User: A tryptophan on a helix, with leucines and valines nearby, marks the site I am asking about. The target is a bacterial antitoxin Xre/MbcA/ParS-like toxin-binding domain-containing protein, and the binder is a nanobody.

Target sequence: MSIALKPNPLSDRSRVLSTAVVEAARRLGLGSTDLNAIIGTSQPSASRLLNGKYFIPEGSKTWELSAHFIRLYRSVSSLVGGNDELARSWLKSGNQAFDNRHPLEVVKRVDGLLHVCEYLDAHRARV

Starting nanobody: EVQLVESGGRLVRTGGSLRLSCAASGFTSPPGLMGWFRQAPGKEREVVAAILSRLNLNWHADSVKGRFTISRDNAKNTVYLQMNSLKPEDTAVYYCAAARINSIDEEAIDYWGQGTQVTVSS

Predicted structure:
């Protein structure tokens, strides 16, 4: 059957994860400049992702970092009761747990992203 | 029993400064949020600033950023609101508030102070 065009090589999971990344980025007020550094891609690719013109390949390093980024968003959103303004303020405020660095800057390194996720998980468990 | 007692509200002129205090007592466990709301005549009560201790966040509403600073003295179990560059639109009753969860929504607030009047004159 040749009438079917070459199928899109992206999996359904790639589309689902990419949609979740875009939503989290928009809720946190992150543009392509911040997002590319967090999920380990280029600024043009992050811009295309935000515009629906790129999907993160399943199994890539970008996919793995993106899963942690979504975990970050879900954790901070849960702690602030879904208030995006509080989540954005938290990302951009000095935090003593990170040597007064902004969490947004800390999460731009892989070790920092994982560390911030662990920090948030510990604080959720103390409810 | 939990009590929040505000103090420091008074008449000040535009451009002046004022510090509000909220002494807290009776908590069996630390609240997730302590903060300040205000209500101007004929308006709904609105959040001004809050300390969200589980996030290490001192949060300020956009209308007061750069002019107001929330802080806490853990030794005195007291929360402060330093108010600089005051404007007539800051005229309101200011309420200390506390919640067990990290939410600035008025509905989520578990404890309220009695309020302290701040009046900013031209």
């Amino acid at each position: 059957m040749s009438i079917a065009l070459k199928p899109n090589p992206l999996s359904d999971r790639s589309r689902v994860l990419s949609t979740a990344v875009v939503e989290a980025a928009r809720r946190l007020g992150l543009g392509s400049t911040d997002l590319n550094a967090i999920i380990g891609t280029s600024q043009p690719s992050a811009s295309r992702l935000l515009n629906g013109k790129y999907f993160i390949p399943e199994g890539s390093k970008t996919w793995e970092l993106s899963a942690h980024f979504i975990r970050l968003y879900r954790s901070v959103s849960s702690l602030v009761g879904g208030n995006d303004e509080l989540a954005r303020s938290w990302l951009k405020s000095g935090n003593q747990a990170f040597d007064n660095r902004h969490p947004l800057e800390v999460v731009k390194r892989v070790d920092g992203l994982l560390h911030v996720c662990e920090y948030l998980d510990a604080h959720r468990a103390r409810v | 029993e939990v009590q929040l007692v505000e103090s420091g509200g008074r008449l000040v002129r535009t451009g002046g400064s004022l510090r509000l205090s909220c002494a807290a007592s009776g908590f069996t466990s630390p609240p997730g949020l302590m903060g300040w709301f205000r209500q101007a005549p004929g308006k709904e009560r609105e959040v001004v600033a809050a300390i969200l201790s589980r996030l290490n966040l001192n949060w300020h509403a956009d209308s007061v950023k750069g002019r107001f600073t929330i802080s806490r003295d853990n030794a005195k179990n007291t929360v402060y609101l330093q108010m600089n560059s005051l404007k007539p639109e800051d005229t309101a009753v200011y309420y200390c508030a506390a919640a067990r969860i990290n939410s600035i929504d008025e509905e989520a607030i578990d404890y309220w102070g009695q309020g302290t009047q701040v009046t900013v004159s031209s």

How do they meet?

Reply: The nanobody's CDR2 loop lies against that tryptophan, Trp90, and neighbours including Leu79, Leu86 and Ser89, while CDR3 also reaches the target's Leu79 and Leu86. Numbering runs sequentially along each chain, without an antibody scheme. All structures and binding effects here are computed predictions, not laboratory measurements.

User: The first step is Asn102Gln in the nanobody's CDR3. Does it improve binding over the start?

Reply: Yes, predicted binding improves. Both amides hydrogen-bond to the backbone of target Leu79, but glutamine's extra methylene may let it do so more comfortably. Binder Arg54 also gains contact with target His123. This variant becomes the running best.

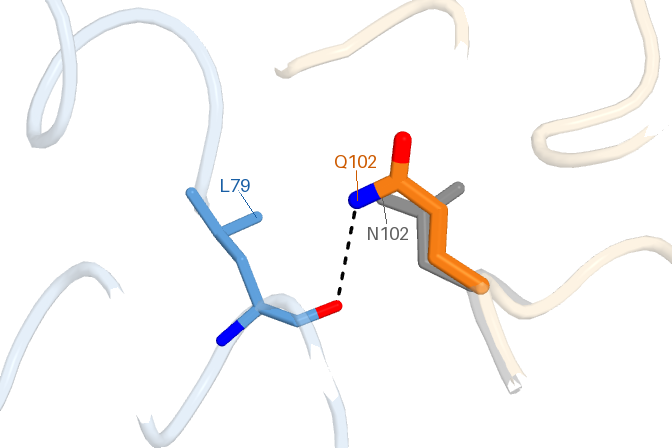
Asn102Gln beside target Leu79, with the old side chain gray, the new one orange and target residues blue. Each close-up shows one of several predicted models, with close polar atoms joined by dashes; a bond that most other predictions lack is treated as absent in the text.

User: Which way does Ser103Asn, next door, shift affinity?

Reply: Neither way; predicted affinity is about unchanged. Serine has no lasting target contact, whereas asparagine hydrogen-bonds to target Asn83, and binder Asp62 no longer sits near the similarly charged target Glu85. The new bond may only repay the cost of displacing water. Ser103 stays.

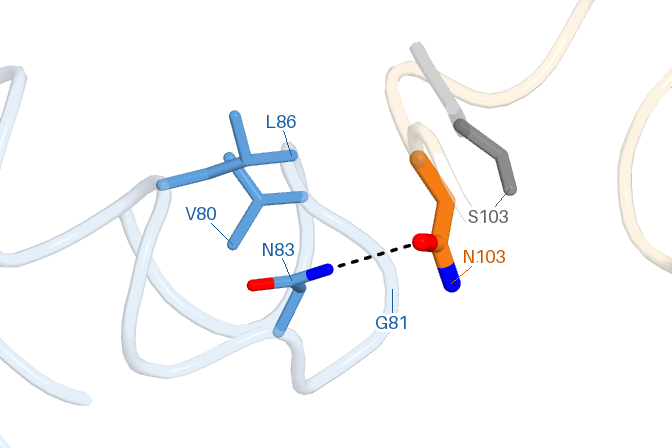
Ser103Asn with target Val80, Gly81, Asn83 and Leu86.

User: Does Leu55Gln in CDR2 improve, impair or maintain binding?

Reply: It is predicted to impair binding severely. Leucine rests against target Leu79 and Trp90, while its backbone hydrogen-bonds to Trp90 and Asn95. With glutamine, no reliable bound arrangement emerges. A polar amide probably suits these greasy surroundings poorly.

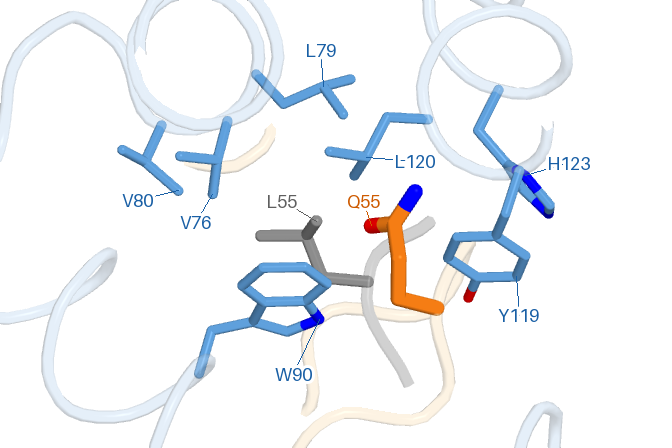
Leu55Gln laid onto the earlier design's pose, among target residues including Val76, Leu79 and Trp90.

User: How does Leu57Ile, also in CDR2, fare against the running best?

Reply: It fares far worse in the predictions. Leucine lies against target Ser89 and Trp90, and the isoleucine variant cannot be placed with confidence. The two are equal in size, so shape is the likely cause: isoleucine branches right beside the backbone.

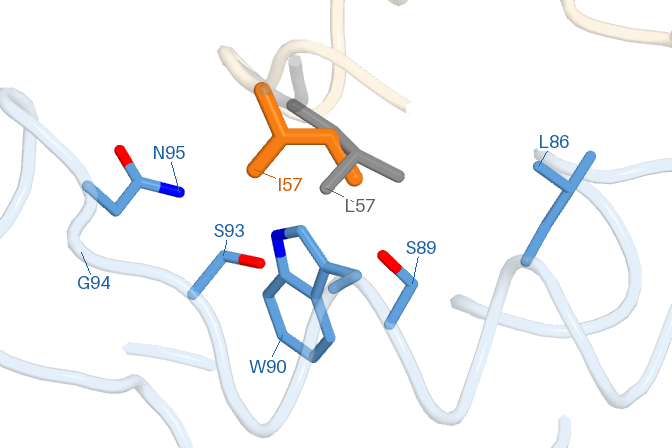
Leu57Ile near target Leu86, Ser89, Trp90 and Ser93.

User: I need a binder at least as good as the running best. Does Gln102Met clear that bar?

Reply: Yes, and it is predicted to surpass it. The hydrogen bond to the backbone of target Leu79 gives way to nonpolar contact with that residue, while binder Arg54 loses contact with target Val127. A flexible hydrophobic chain seems to suit this spot better than an amide. Met102 is carried forward.

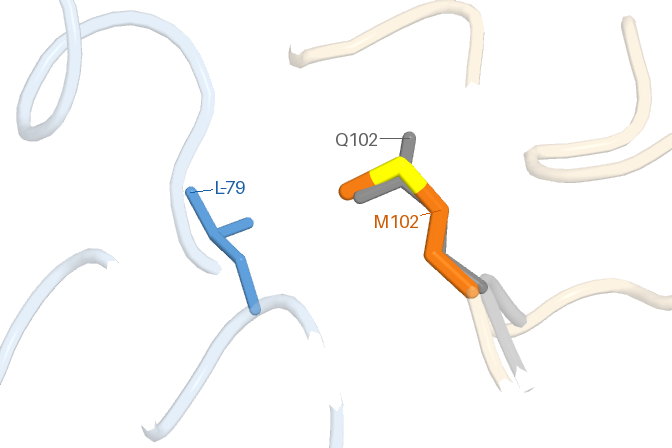
Gln102Met beside target Leu79.

User: Does Leu55Ile reduce affinity?

Reply: No, computed affinity seems steady. In the running best, leucine touches target Val76 and Trp90. Isoleucine gives up Val76 but keeps the Trp90 contact and the backbone hydrogen bonds to Trp90 and Asn95. An equally large aliphatic side chain apparently suffices, but Leu55 stays.

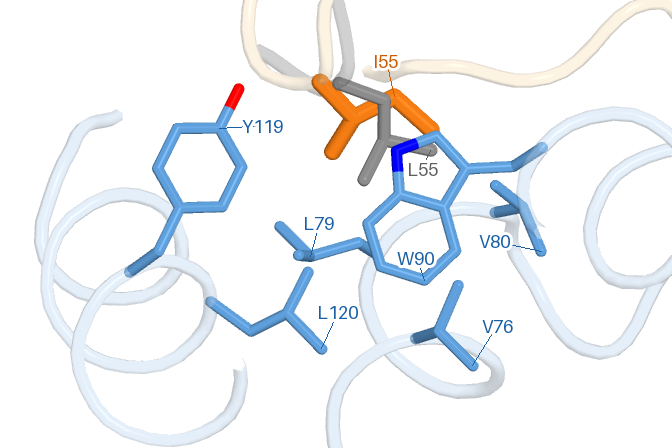
Leu55Ile among target residues including Val76, Val80 and Trp90.

User: Compared with the running best, does Met102Pro improve binding?

Reply: No, predicted binding declines. Proline still meets target Leu79 and adds Val80, and binder Arg54 gains a backbone hydrogen bond to target His123, so the contacts do not explain the decline. Proline's ring restricts the backbone and might strain CDR3.

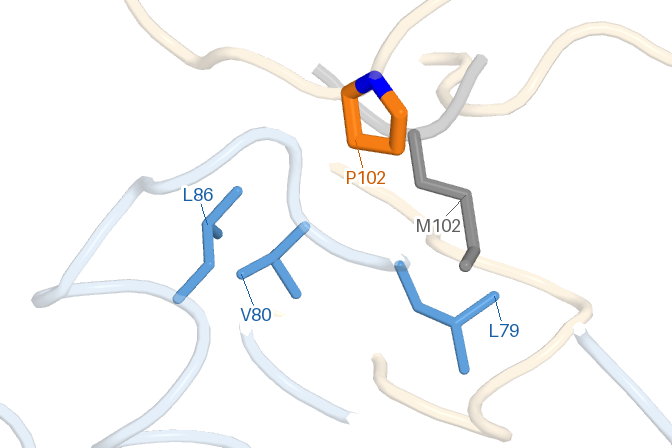
Met102Pro with target Leu79, Val80 and Leu86.

User: In which direction does Leu52Gly in CDR2 move affinity?

Reply: Sharply downward, by prediction. Leucine leans on target Leu86, and the glycine variant has no dependable placement on the target. Removing the side chain probably leaves a hydrophobic gap and may also loosen the loop.

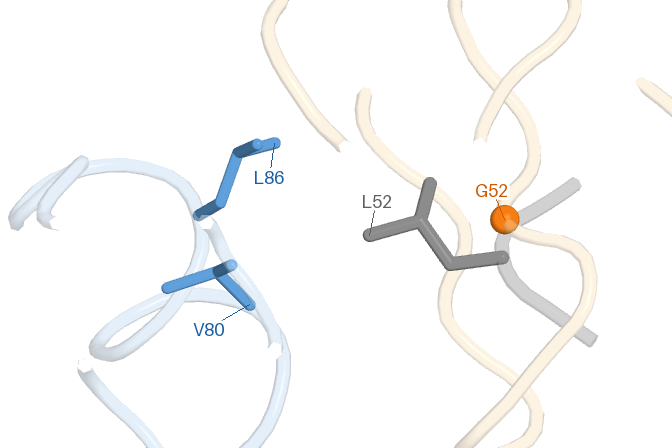
Leu52Gly with target Val80 and Leu86.

User: Would you expect Trp59Lys to improve, impair or maintain binding?

Reply: It is expected to impair binding greatly. This CDR2 tryptophan covers target Glu85 and Leu86 and hydrogen-bonds to Ser89. Lysine could in principle pair with the glutamate, yet no convincing complex is predicted. A thin, charged chain probably cannot replace the broad ring.

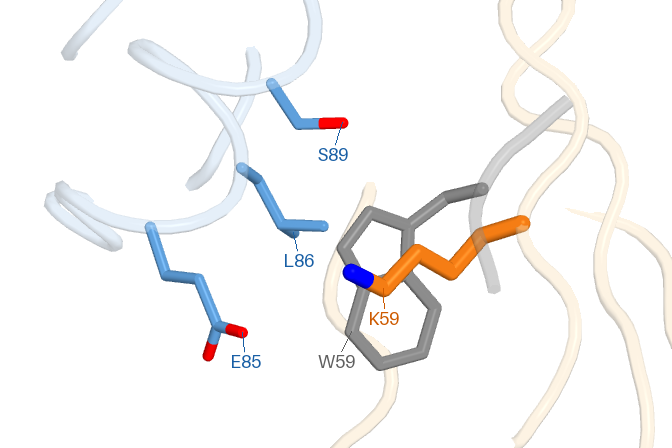
Trp59Lys with target Glu85, Leu86 and Ser89.

User: Briefly, how does Met102Asp fare against the running best?

Reply: It is predicted to fare far worse. Where methionine sits against target Leu79, aspartate only grazes Leu79, Val80, Gly81 and Leu86. Binder Arg54 gains contact with target Leu79, but binder Trp59 loses its contact with target Glu85. A short, charged group likely sheds water here with little in return.

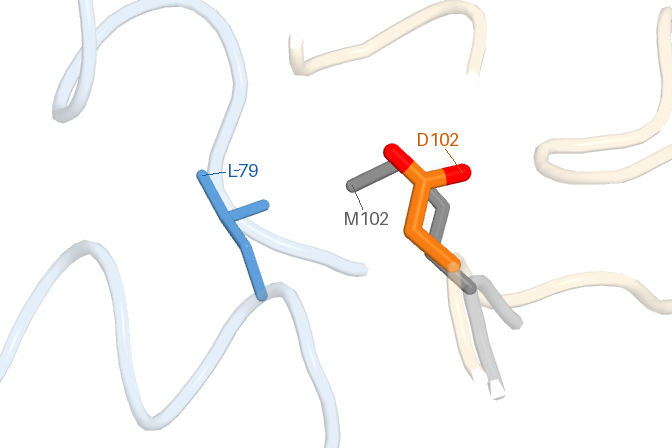
Met102Asp beside target Leu79.

User: Is Leu57His at least as good as the running best?

Reply: Yes, and its predicted binding is better. Histidine keeps leucine's contacts with target Ser89 and Trp90, and adds hydrogen bonds to Ser89 and the Trp90 backbone. Its ring seems to offer both a flat surface and well-placed polar atoms.

The loop around it adjusts too, which may contribute. Binder Arg54 trades target His123 for Leu79, and binder Asn56 loses a hydrogen bond to target Tyr119 while gaining a backbone one to Asn95. His57 joins Met102 in the running best.

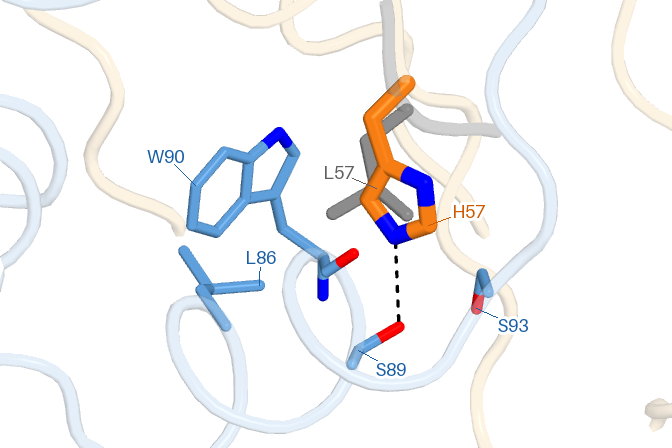
Leu57His with target Leu86, Ser89, Trp90 and Ser93.

User: Does Leu55Val lower affinity?

Reply: Yes, modelled affinity falls steeply. Valine still touches target Trp90, with backbone hydrogen bonds to Trp90 and Asn95, but loses Val76. Isoleucine loses that contact without penalty in an earlier step, so this alone is no explanation. Valine, a carbon smaller, may leave too much space unfilled.

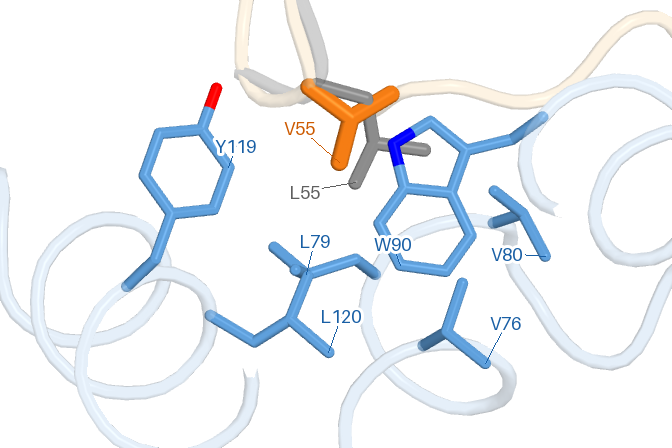
Leu55Val among target residues including Val76, Leu79 and Trp90.

User: Does the His57Ser version bind better than the running best?

Reply: No, predicted binding declines sharply. Serine still touches target Trp90, but the hydrogen bond to its backbone is gone, as are the interactions with Ser89. Polarity alone seems insufficient without the ring's reach and surface.

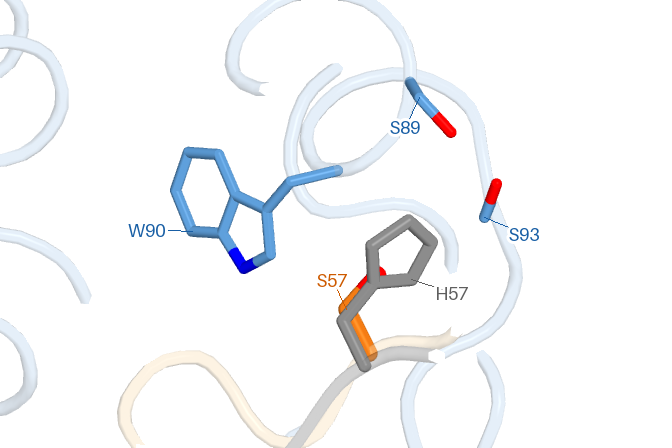
His57Ser with target Ser89, Trp90 and Ser93.

User: Which way does Ser29Thr in CDR1 push affinity?

Reply: Neither; affinity is predicted to stay about level. Serine only brushes target Val127, and threonine makes no persistent contact. The position seems too peripheral for this small mutation to matter, and Ser29 stays.

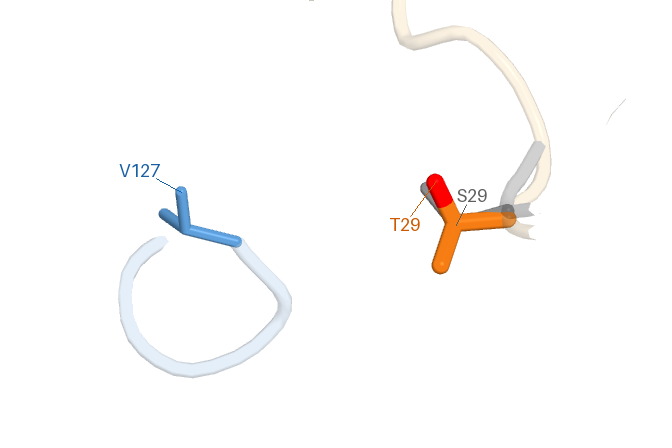
Ser29Thr with target Val127.

User: Estimate whether Ile104Leu in CDR3 improves, impairs or maintains binding.

Reply: The prediction is a large impairment. Both side chains rest on target Leu86, so the contacts do not account for it. Isoleucine's branching may help shape the loop or give a closer fit.

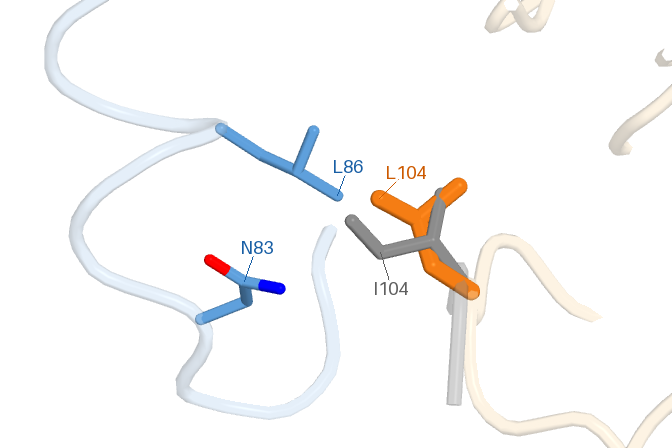
Ile104Leu with target Asn83 and Leu86.

User: How does Leu55Phe compare with the running best?

Reply: It fares far worse in the modelling. Leucine fits against target Val76 and Trp90 with a backbone hydrogen bond to Asn95, whereas the phenylalanine variant finds no trustworthy binding position. The ring is hydrophobic, but probably too bulky and rigid for this space.

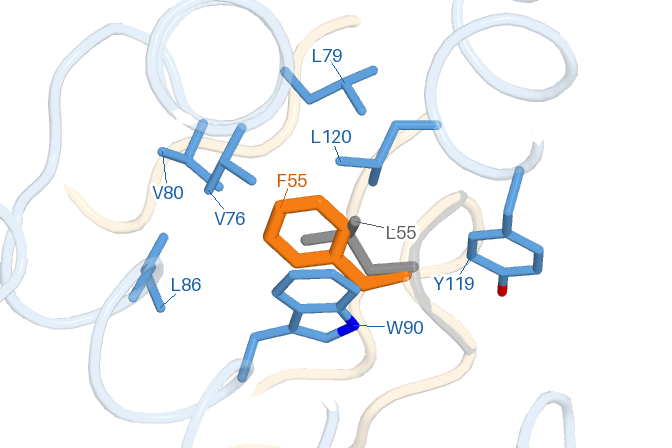
Leu55Phe among target residues including Val76, Trp90, Tyr119 and Leu120.

User: Which design is best overall?

Reply: The one carrying Leu57His and Asn102Met, the latter reached through glutamine. Its predicted binding is far better than the start's, and its interface is modelled with confidence.

Final nanobody: EVQLVESGGRLVRTGGSLRLSCAASGFTSPPGLMGWFRQAPGKEREVVAAILSRLNHNWHADSVKGRFTISRDNAKNTVYLQMNSLKPEDTAVYYCAAARIMSIDEEAIDYWGQGTQVTVSS

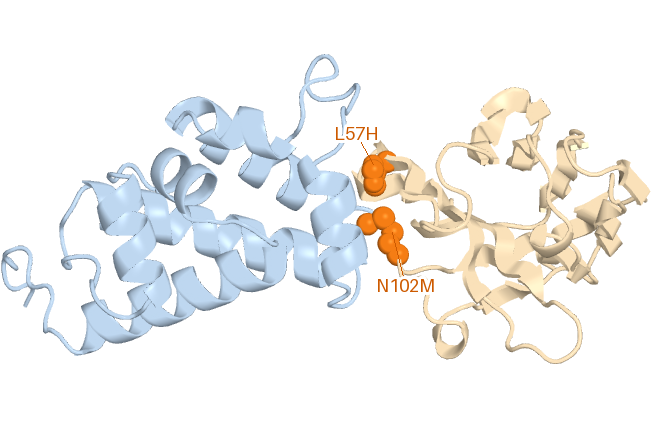
The whole final complex, with the target pale blue, the binder pale orange and the changed side chains, His57 and Met102, as orange spheres.

User: What does this target want from a binder?

Reply: The predictions favor closely fitted hydrophobic side chains around the target's Leu79, Leu86 and Trp90. Binder position 55 does best with leucine or isoleucine against Trp90. Binder Leu52, Trp59 and Ile104 gather around target Leu86 and are best kept, though each is compared with only one substitute. At binder position 57, histidine is favored, combining surface contact with hydrogen bonds to target Ser89 and the Trp90 backbone. At 102, flexible, nonpolar methionine is favored against target Leu79.

In the binder, the predictions argue against smaller, aromatic or polar residues at 55, isoleucine or serine at 57, and aspartate or proline at 102, as well as glycine at 52, lysine at 59 and leucine at 104. They also suggest that an extra hydrogen bond need not help, and that even exchanging leucine and isoleucine can be costly.